Target: fatty acid-binding protein, muscle, from Pectinidae (the sequence may be one domain of it)

Target sequence: MAVLNGKWKLASVDNFAPYLDAIGASGEDKQRGLQGLSADHNIVQEITIDGTSVTIKTTTPLGSTESKATIGQEADQKSMDGRDLKVTYTIDGNSLVESQTGAYTSTNTRSVSGSEMIMTMTSGGVTTTRKYNKQ

Starting design, a 70-residue minibinder: QRRRLRRLLRQLHLLSFMLTFFLNNPANYSASSSSSSGESAEEKRERLKRELREAERAEREVKRMLERLQ

A model of the two together, with the target as the first chain:
């Protein structure tokens, strides 16, 4: 799945506040998410897919963190606001699909269209779209 | 002024987000990489928790000020 590999800079966000409502983020947790994941910041997602290994490194002006996963293998993860999730990555054609369950259910899809990576996140019928430009 | 308080609140929300994000990623405190500080992973975790509590308190204070300006 080499087309997703590389560094992707967040360029636009659509419908994120309603998505945060759908996953149960409210009050200050919602405001923190809106501020922390805003396109106003230099947010870079570096994706490395090698065989069944997925590494996603997220870099912000305040620092970086990294997650590693094996495609098809469910793993424990914390949400951005610290809730417990089970996460599984699968490949669907040219898309990387992240299925989240636990504290909430979300389907997060990463795919490439031209020089853009389009990340959609859907929970409870609500979809947010985050578009990234190749670096 | 209300605009300045709103800017401060956004900065506090960003700080709180980043502190929560670091606390949720064990690699950021599982082993001390700074020999100059001597801080253990558990000491770093407790320090980040204190900083988060302080940021949350500041968020509440700024919110109260904004409410009084309505």
């Amino acid at each position: 799945m080499a087309v997703l590999n590389g560094k992707w800079k967040l360029a636009s966000v659509d419908n994120f506040a309603p998505y945060l409502d759908a996953i149960g983020a409210s009050g200050e947790d919602k405001q923190r998410g809106l501020q922390g994941l805003s396109a106003d910041h230099n947010i870079v997602q570096e994706i490395t897919i090698d065989g069944t290994s997925v590494t996603i490194k997220t870099t912000t002006p305040l620092g970086s963190t990294e997650s590693k996963a094996t495609i098809g293998q469910e793993a424990d993860q914390k949400s951005m606001d610290g809730r417990d999730l089970k996460v599984t990555y699968t490949i669907d054609g040219n898309s990387l699909v992240e299925s989240q369950t636990g504290a909430y259910t979300s389907t997060n899809t990463r795919s490439v269209s031209g020089s853009e990576m389009i990340m959609t996140m859907t929970s409870g019928g609500v979809t947010t779209t985050r578009k990234y430009n190749k670096q | 002024q209300r605009r300045r308080l709103r800017r401060l609140l956004r900065q506090l929300h960003l700080l709180s987000f980043m502190l929560t994000f670091f606390l949720n990623n064990p690699a950021n405190y599982s082993a001390s990489s700074s020999s100059s500080s001597g801080e253990s992973a558990e000491e770093k975790r407790e320090r980040l928790k204190r900083e988060l509590r302080e940021a949350e308190r500041a968020e509440r204070e700024v919110k109260r000020m904004l409410e009084r300006l309505q």

Structures and outcomes alike are computed: a prediction model's rating of the interface, not a laboratory assay, settles every verdict below.

## Trial 1

His13→Gln/Met18→Leu, both in helix 1, is tried on the starting design, which is the first reference. Predicted affinity decreases, so the reference stays. In it, His13 hydrogen-bonds to the target's Glu28 and lies against Gln31, Arg32 and Gln35, while Met18 covers the target's Leu62. The model finds no reliable placement for either new side chain. Gln lacks the aromatic ring and Leu is shorter than Met, which may weaken both contacts; the pair can't be separated.

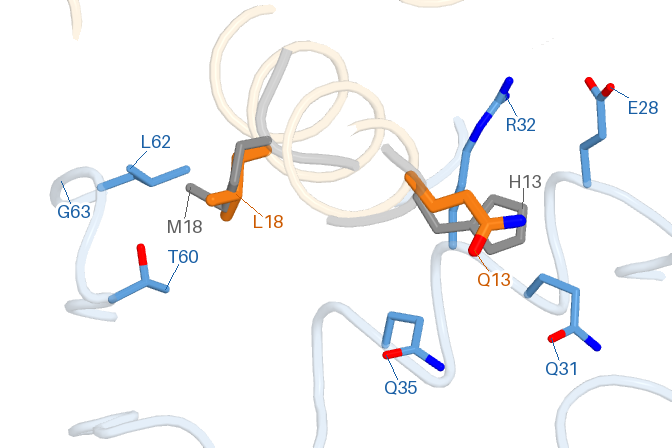
His13→Gln/Met18→Leu beside the target's Glu28, Gln31, Arg32, Gln35 and Leu62, with the old side chains gray, the new ones orange and the target's residues blue. Only one of the repeated predictions is pictured each time, with dashes for its possible hydrogen bonds; some don't hold up in repeat predictions, and the text doesn't count them.

## Trial 2

The swaps are Ser16→Asp/Met18→Val, again in helix 1. Predicted affinity decreases and neither is kept. Ser16 sits against the target's Arg32 and Met18 against its Leu62. An acid near Arg32 looks favorable on charge alone, yet the variant's pose is too uncertain to show whether they pair. Val is much shorter than Met and probably covers less of Leu62.

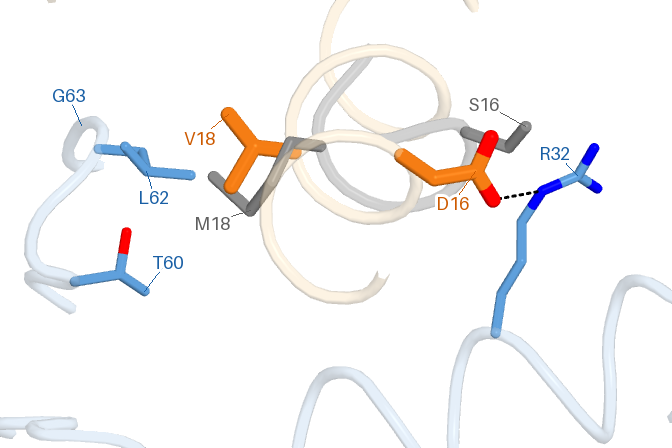
Met18→Val/Ser16→Asp near the target's Arg32, Thr60, Leu62 and Gly63.

## Trial 3

Leu14→Glu/Asn24→His changes two helix 1 positions. The result is a decrease in predicted affinity, and the reference holds. Leu14 touches the target's His41 and Leu62; Asn24 touches Lys78 and hydrogen-bonds to the backbone of Ser79. Neither replacement is placed with confidence. Glu brings a charge close to nonpolar Leu62, a plausible cost, though His24 may contribute too.

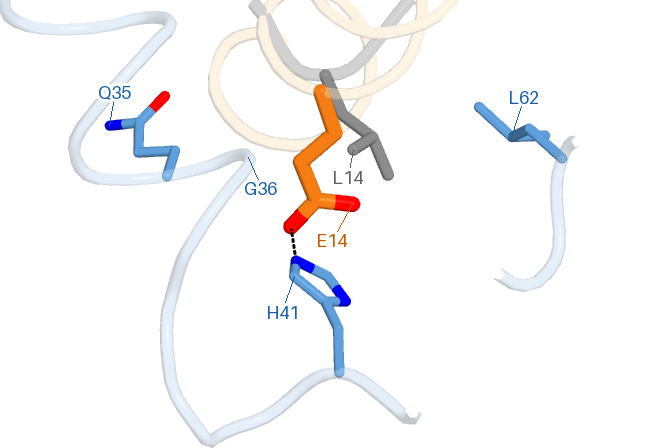
Leu14→Glu near the target's Gln35, Gly36, His41 and Leu62.

## Trial 4

Next comes Arg10→His/Ser16→Asp, in helix 1. Predicted affinity decreases once more, and both swaps are dropped. Arg10 lies along the target's Gln35, and Ser16 meets Arg32. With no dependable pose for the variant, the contacts don't explain the loss or say which swap causes it.

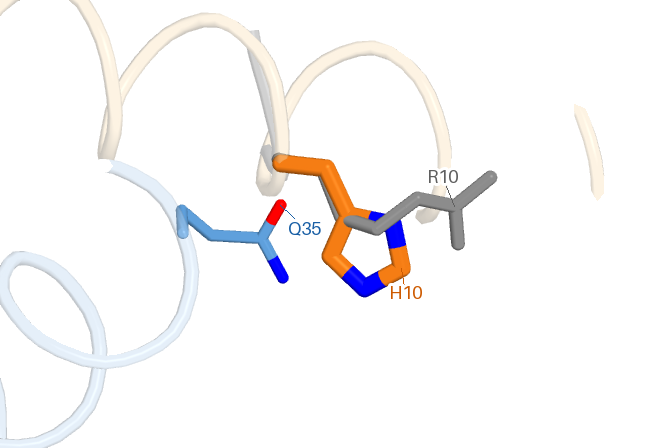
Arg10→His near the target's Gln35, with the variant laid onto the earlier design's pose.

## Trial 5

Arg10→Asn/Glu59→Asp pairs a helix 1 swap with one in helix 2. Against the reference, predicted affinity decreases; nothing carries forward. Glu59 forms a salt bridge with the target's Arg32, despite having the like-charged Glu28 close by. Asp keeps the negative charge on a shorter side chain, so it may reach Arg32 less well. The new contacts remain unresolved, and Asn10 could share the blame.

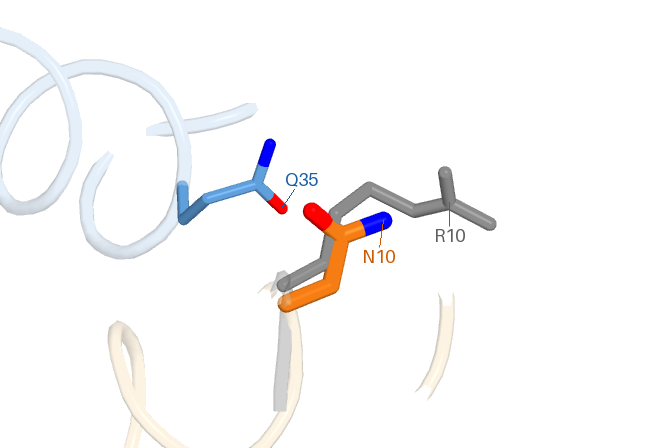
Arg10→Asn near the target's Gln35, with the variant laid onto the earlier design's pose.

## Trial 6

Here Phe21→Ser in helix 1 joins Glu59→Asp in helix 2. Predicted affinity decreases, leaving the reference unchanged. Phe21 rests on the target's Thr65, and Glu59 again supplies the salt bridge to Arg32. Ser is small and polar, so it probably gives up most of the nonpolar contact at 21. The model settles neither new side chain, and the two effects stay mixed.

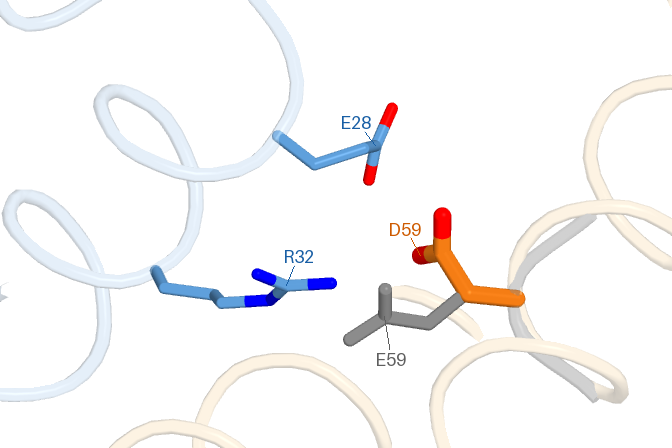
Glu59→Asp near the target's Glu28 and Arg32, with the variant laid onto the earlier design's pose.

## Trial 7

His13→Thr in helix 1 is combined with Lys63→Glu in helix 2. Together they decrease predicted affinity, and the reference is retained. Both original residues engage the target's Glu28: His13 by a hydrogen bond, Lys63 by a salt bridge. Glu63 would set negative against negative, and Thr13 is smaller and has no ring. Either change could hurt, but the variant's contacts are not modelled clearly.

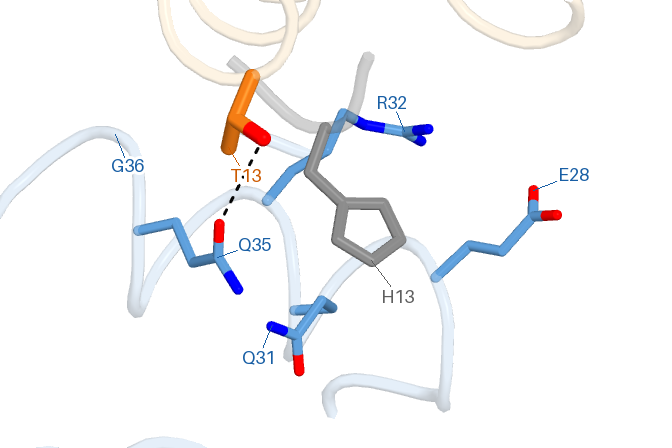
His13→Thr near the target's Glu28, Gln31, Arg32, Gln35 and Gly36.

## Trial 8

Leu14→Gly in helix 1 is tried with Ser30→Lys in the loop. Predicted affinity increases, and both swaps enter the reference. Gly14 gives up Leu14's contacts with the target's His41 and Leu62, keeping only marginal ones with Gln35 and Gly36. Residue 30 has no lasting target contact before or after. Elsewhere, Leu15 and Phe22 now meet Leu62 and Phe21 meets Met80, while Glu56 loses a salt bridge with Arg32. Removing bulk at 14 may let its neighbors sit closer.

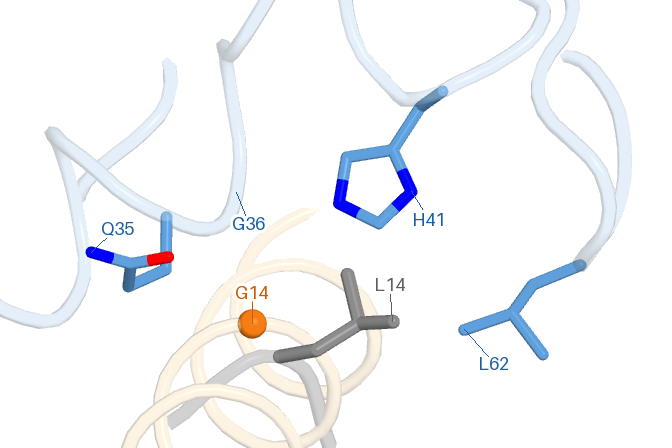
Leu14→Gly near the target's Gln35, Gly36, His41 and Leu62.

## Trial 9

The swaps are Arg10→Lys/Met18→Tyr, both in helix 1. Predicted affinity is essentially unchanged, and the reference stays. Lys10 still lies along the target's Gln35. Tyr18 keeps Met18's contacts with Gly36, Thr60 and Leu62 and adds a hydrogen bond to the backbone of Gly36. Keeping the charge at 10 and a large side chain at 18 seems to preserve the interface, but the extra bond brings no visible gain.

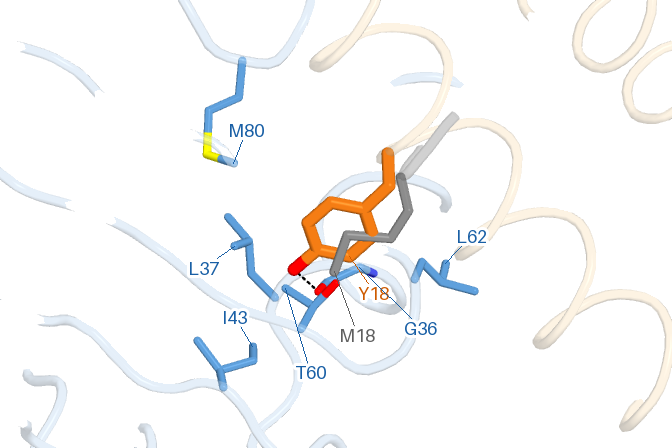
Met18→Tyr near the target's Gly36, Leu37, Thr60, Leu62 and Met80.

## Trial 10

Phe17→Lys in helix 1 goes with Asn28→Val in the loop. Predicted affinity decreases sharply, so neither is adopted. Phe17 nestles among the target's Arg32, Gly33, Gly36, Leu37 and Met80, and Asn28 hydrogen-bonds to Thr65. Lys probably suits that pocket poorly, bringing a positive charge to nonpolar surface and Arg32. Val28 can't replace the side-chain hydrogen bond, so it may add to the loss.

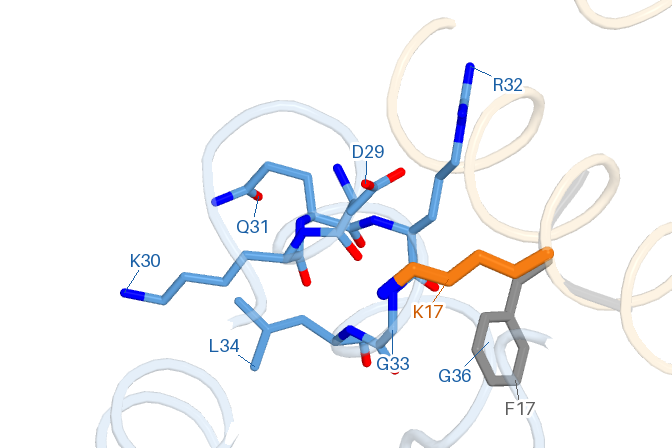
Phe17→Lys near the target's Arg32, Gly33 and Gly36, with the variant laid onto the earlier design's pose.

## Trial 11

Phe17→Thr/Asn24→Tyr alters two helix 1 residues. It brings a sharp decrease in predicted affinity; the reference survives. Phe17 has the same broad contacts as before, whereas Asn24 now only grazes the target's Lys78, Asp81 and Gly82. Thr is smaller and more polar than Phe and likely leaves the pocket underfilled. With the pose unsettled, a cost from Tyr24 can't be excluded.

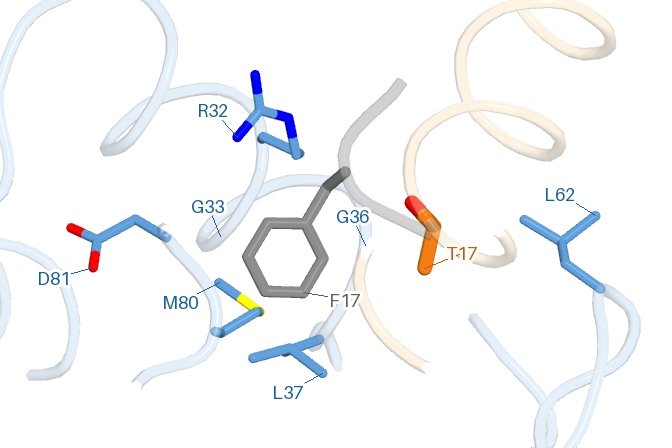
Phe17→Thr near the target's Arg32, Gly33, Gly36, Leu37, Met80 and Asp81.

## Trial 12

Two aromatic swaps in helix 1, Phe17→Tyr/Phe22→Tyr, come next. Predicted affinity decreases sharply and the reference is kept. Phe17 occupies its pocket around the target's Gly33, Gly36, Leu37 and Met80; Phe22 covers Leu62, Gly63, Ser64 and Thr65. Tyr retains the ring but adds a polar hydroxyl, which may be poorly accommodated at one or both sites. The model doesn't resolve which.

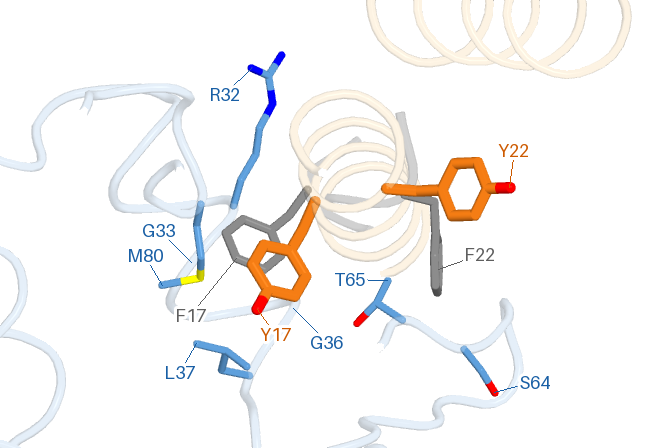
Phe17→Tyr/Phe22→Tyr near the target's Gly33, Gly36, Leu37, Ser64, Thr65 and Met80.

## Trial 13

Phe17→Val/Phe22→Leu keeps both helix 1 positions nonpolar but makes them smaller. Predicted affinity decreases sharply, and the swaps are set aside. Val17 probably can't fill the space Phe17 takes between the target's Arg32, Gly33, Gly36, Leu37 and Met80. Leu22 is the milder change in size, but no clear pose separates the two.

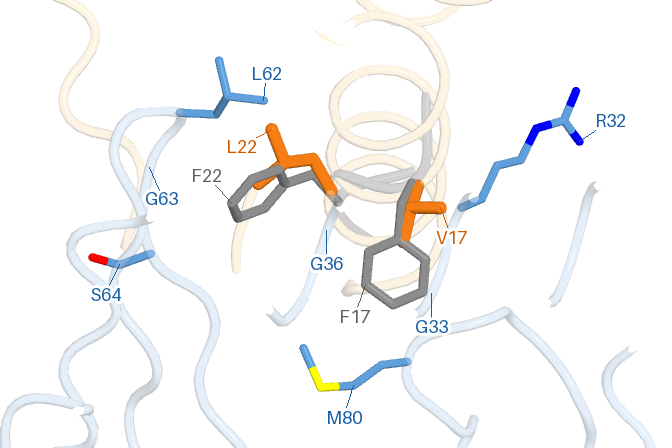
Phe17→Val/Phe22→Leu near the target's Gly33, Gly36, Leu62, Gly63 and Met80, with the variant laid onto the earlier design's pose.

## Trial 14

Phe21→Met/Phe22→Leu replaces two neighboring aromatics in helix 1. Predicted affinity increases sharply, and both swaps join the reference. Met21 keeps the target's Thr65 and Met80 and adds Thr60. Leu22 holds Leu62 and Gly63 but gives up Ser64 and Thr65. Nearby, Met18 reaches His41 and Pro61, and Leu19 meets Leu62. Slimmer nonpolar side chains may let this face of the helix fit more closely; the gain belongs to the pair.

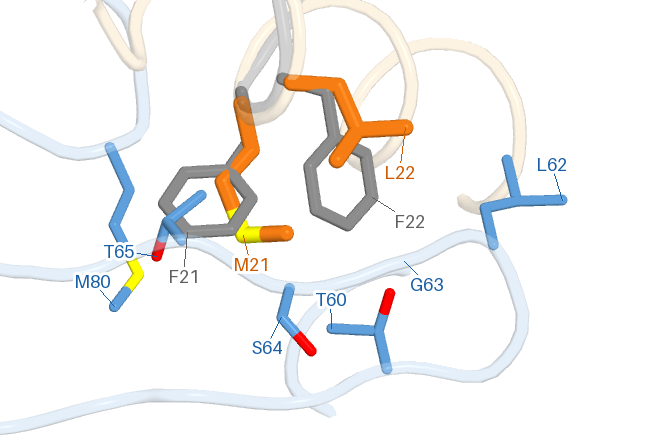
Phe22→Leu/Phe21→Met near the target's Thr60, Leu62, Gly63, Thr65 and Met80.

## Trial 15

Leu15→Ile in helix 1 is paired with Glu56→Arg in helix 2. Predicted affinity increases, and the reference takes on both. Ile15 still covers the target's Leu62. At 56, a salt bridge with the target's Arg32 gives way to an Arg lying against that same residue, like charge beside like charge. That should be unfavorable, so the contacts don't explain the gain.

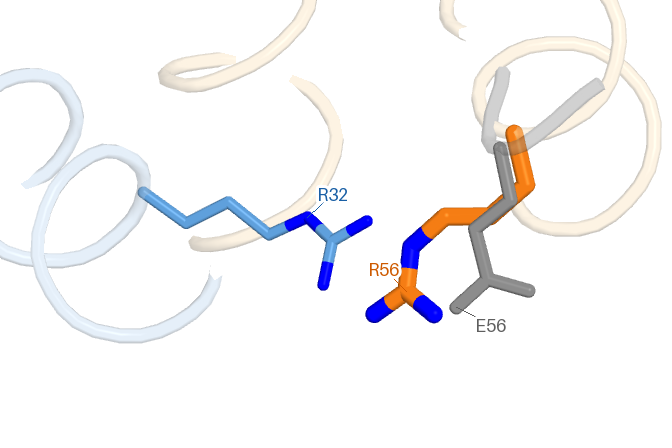
Glu56→Arg beside the target's Arg32.

## Trial 16

His13→Gln/Leu22→Phe, in helix 1, is tested on the updated reference. Predicted affinity decreases and both are rejected. Gln13 keeps the target's Arg32 and Gln35 but loses the hydrogen bond to Glu28 and contact with Gln31. Phe22 regains Thr65, while Met21 loses Thr60. The loop's hydrogen bonds also rearrange, with Asn25 and Asn28 both bonding to Thr65. The lost Glu28 bond is a likely cost, though Phe22 may matter too.

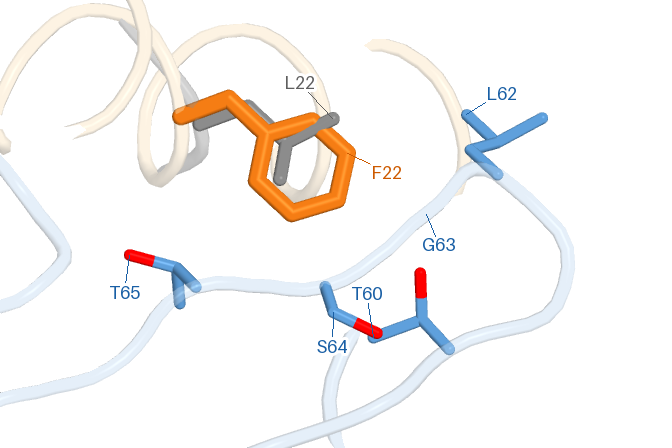
Leu22→Phe near the target's Thr60, Leu62, Gly63, Ser64 and Thr65.

## Trial 17

Arg10→Ala in helix 1 is joined by Ser40→Thr in the loop. Predicted affinity is effectively the same, so the reference stands. Ala10 still touches the target's Gln35, and residue 40 has no steady target contact in either version. The charge and length of Arg10 therefore seem dispensable here.

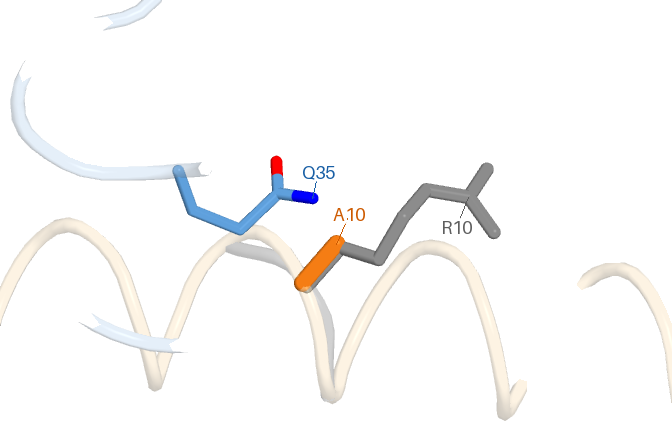
Arg10→Ala near the target's Gln35.

## Final design

The best design is the one from Trial 15, carrying Leu14→Gly, Leu15→Ile, Phe21→Met, Phe22→Leu, Ser30→Lys and Glu56→Arg. Its predicted affinity is far above the starting design's.

Final sequence: QRRRLRRLLRQLHGISFMLTMLLNNPANYKASSSSSSGESAEEKRERLKRELREARRAEREVKRMLERLQ

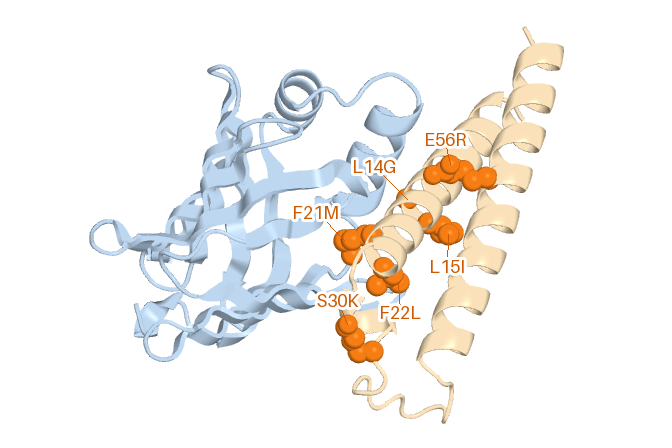
The whole final complex, with the target pale blue, the binder pale orange and the side chains that differ from the start as orange spheres.

## What this target wants from a binder

The predictions favor a nonpolar face on helix 1, edged by polar and charged contacts. Phe17 is the clearest anchor: Lys, Thr, Tyr and Val all accompany sharp losses, though always with a second swap. Keep Phe there, against the target's Gly33, Gly36, Leu37 and Met80.

Around the target's Thr60, Leu62 and Thr65, medium-sized nonpolar side chains do well, with Met21 and Leu22 favored as a pair. At 18, Met is a sound choice; Tyr looks tolerated, while the shorter Leu and Val appear only in losing pairs. Position 14 seems not to need a side chain, and Glu there is best avoided.

Near the target's Glu28 and Arg32, the predictions favor His13, Lys63 and Glu59. Avoid Gln or Thr at 13, a negative charge at 63, and shortening Glu59 to Asp, remembering that each was tested only with a partner. Arg56 belongs to the best design, but its benefit is unexplained and shouldn't be read as a rule for placing positive charge near Arg32.

Position 10 is permissive: Lys and Ala cost nothing visible, so the losses with His or Asn may come from their partners. Polar Asn at 24 and 28 remains the safer choice, on thinner evidence.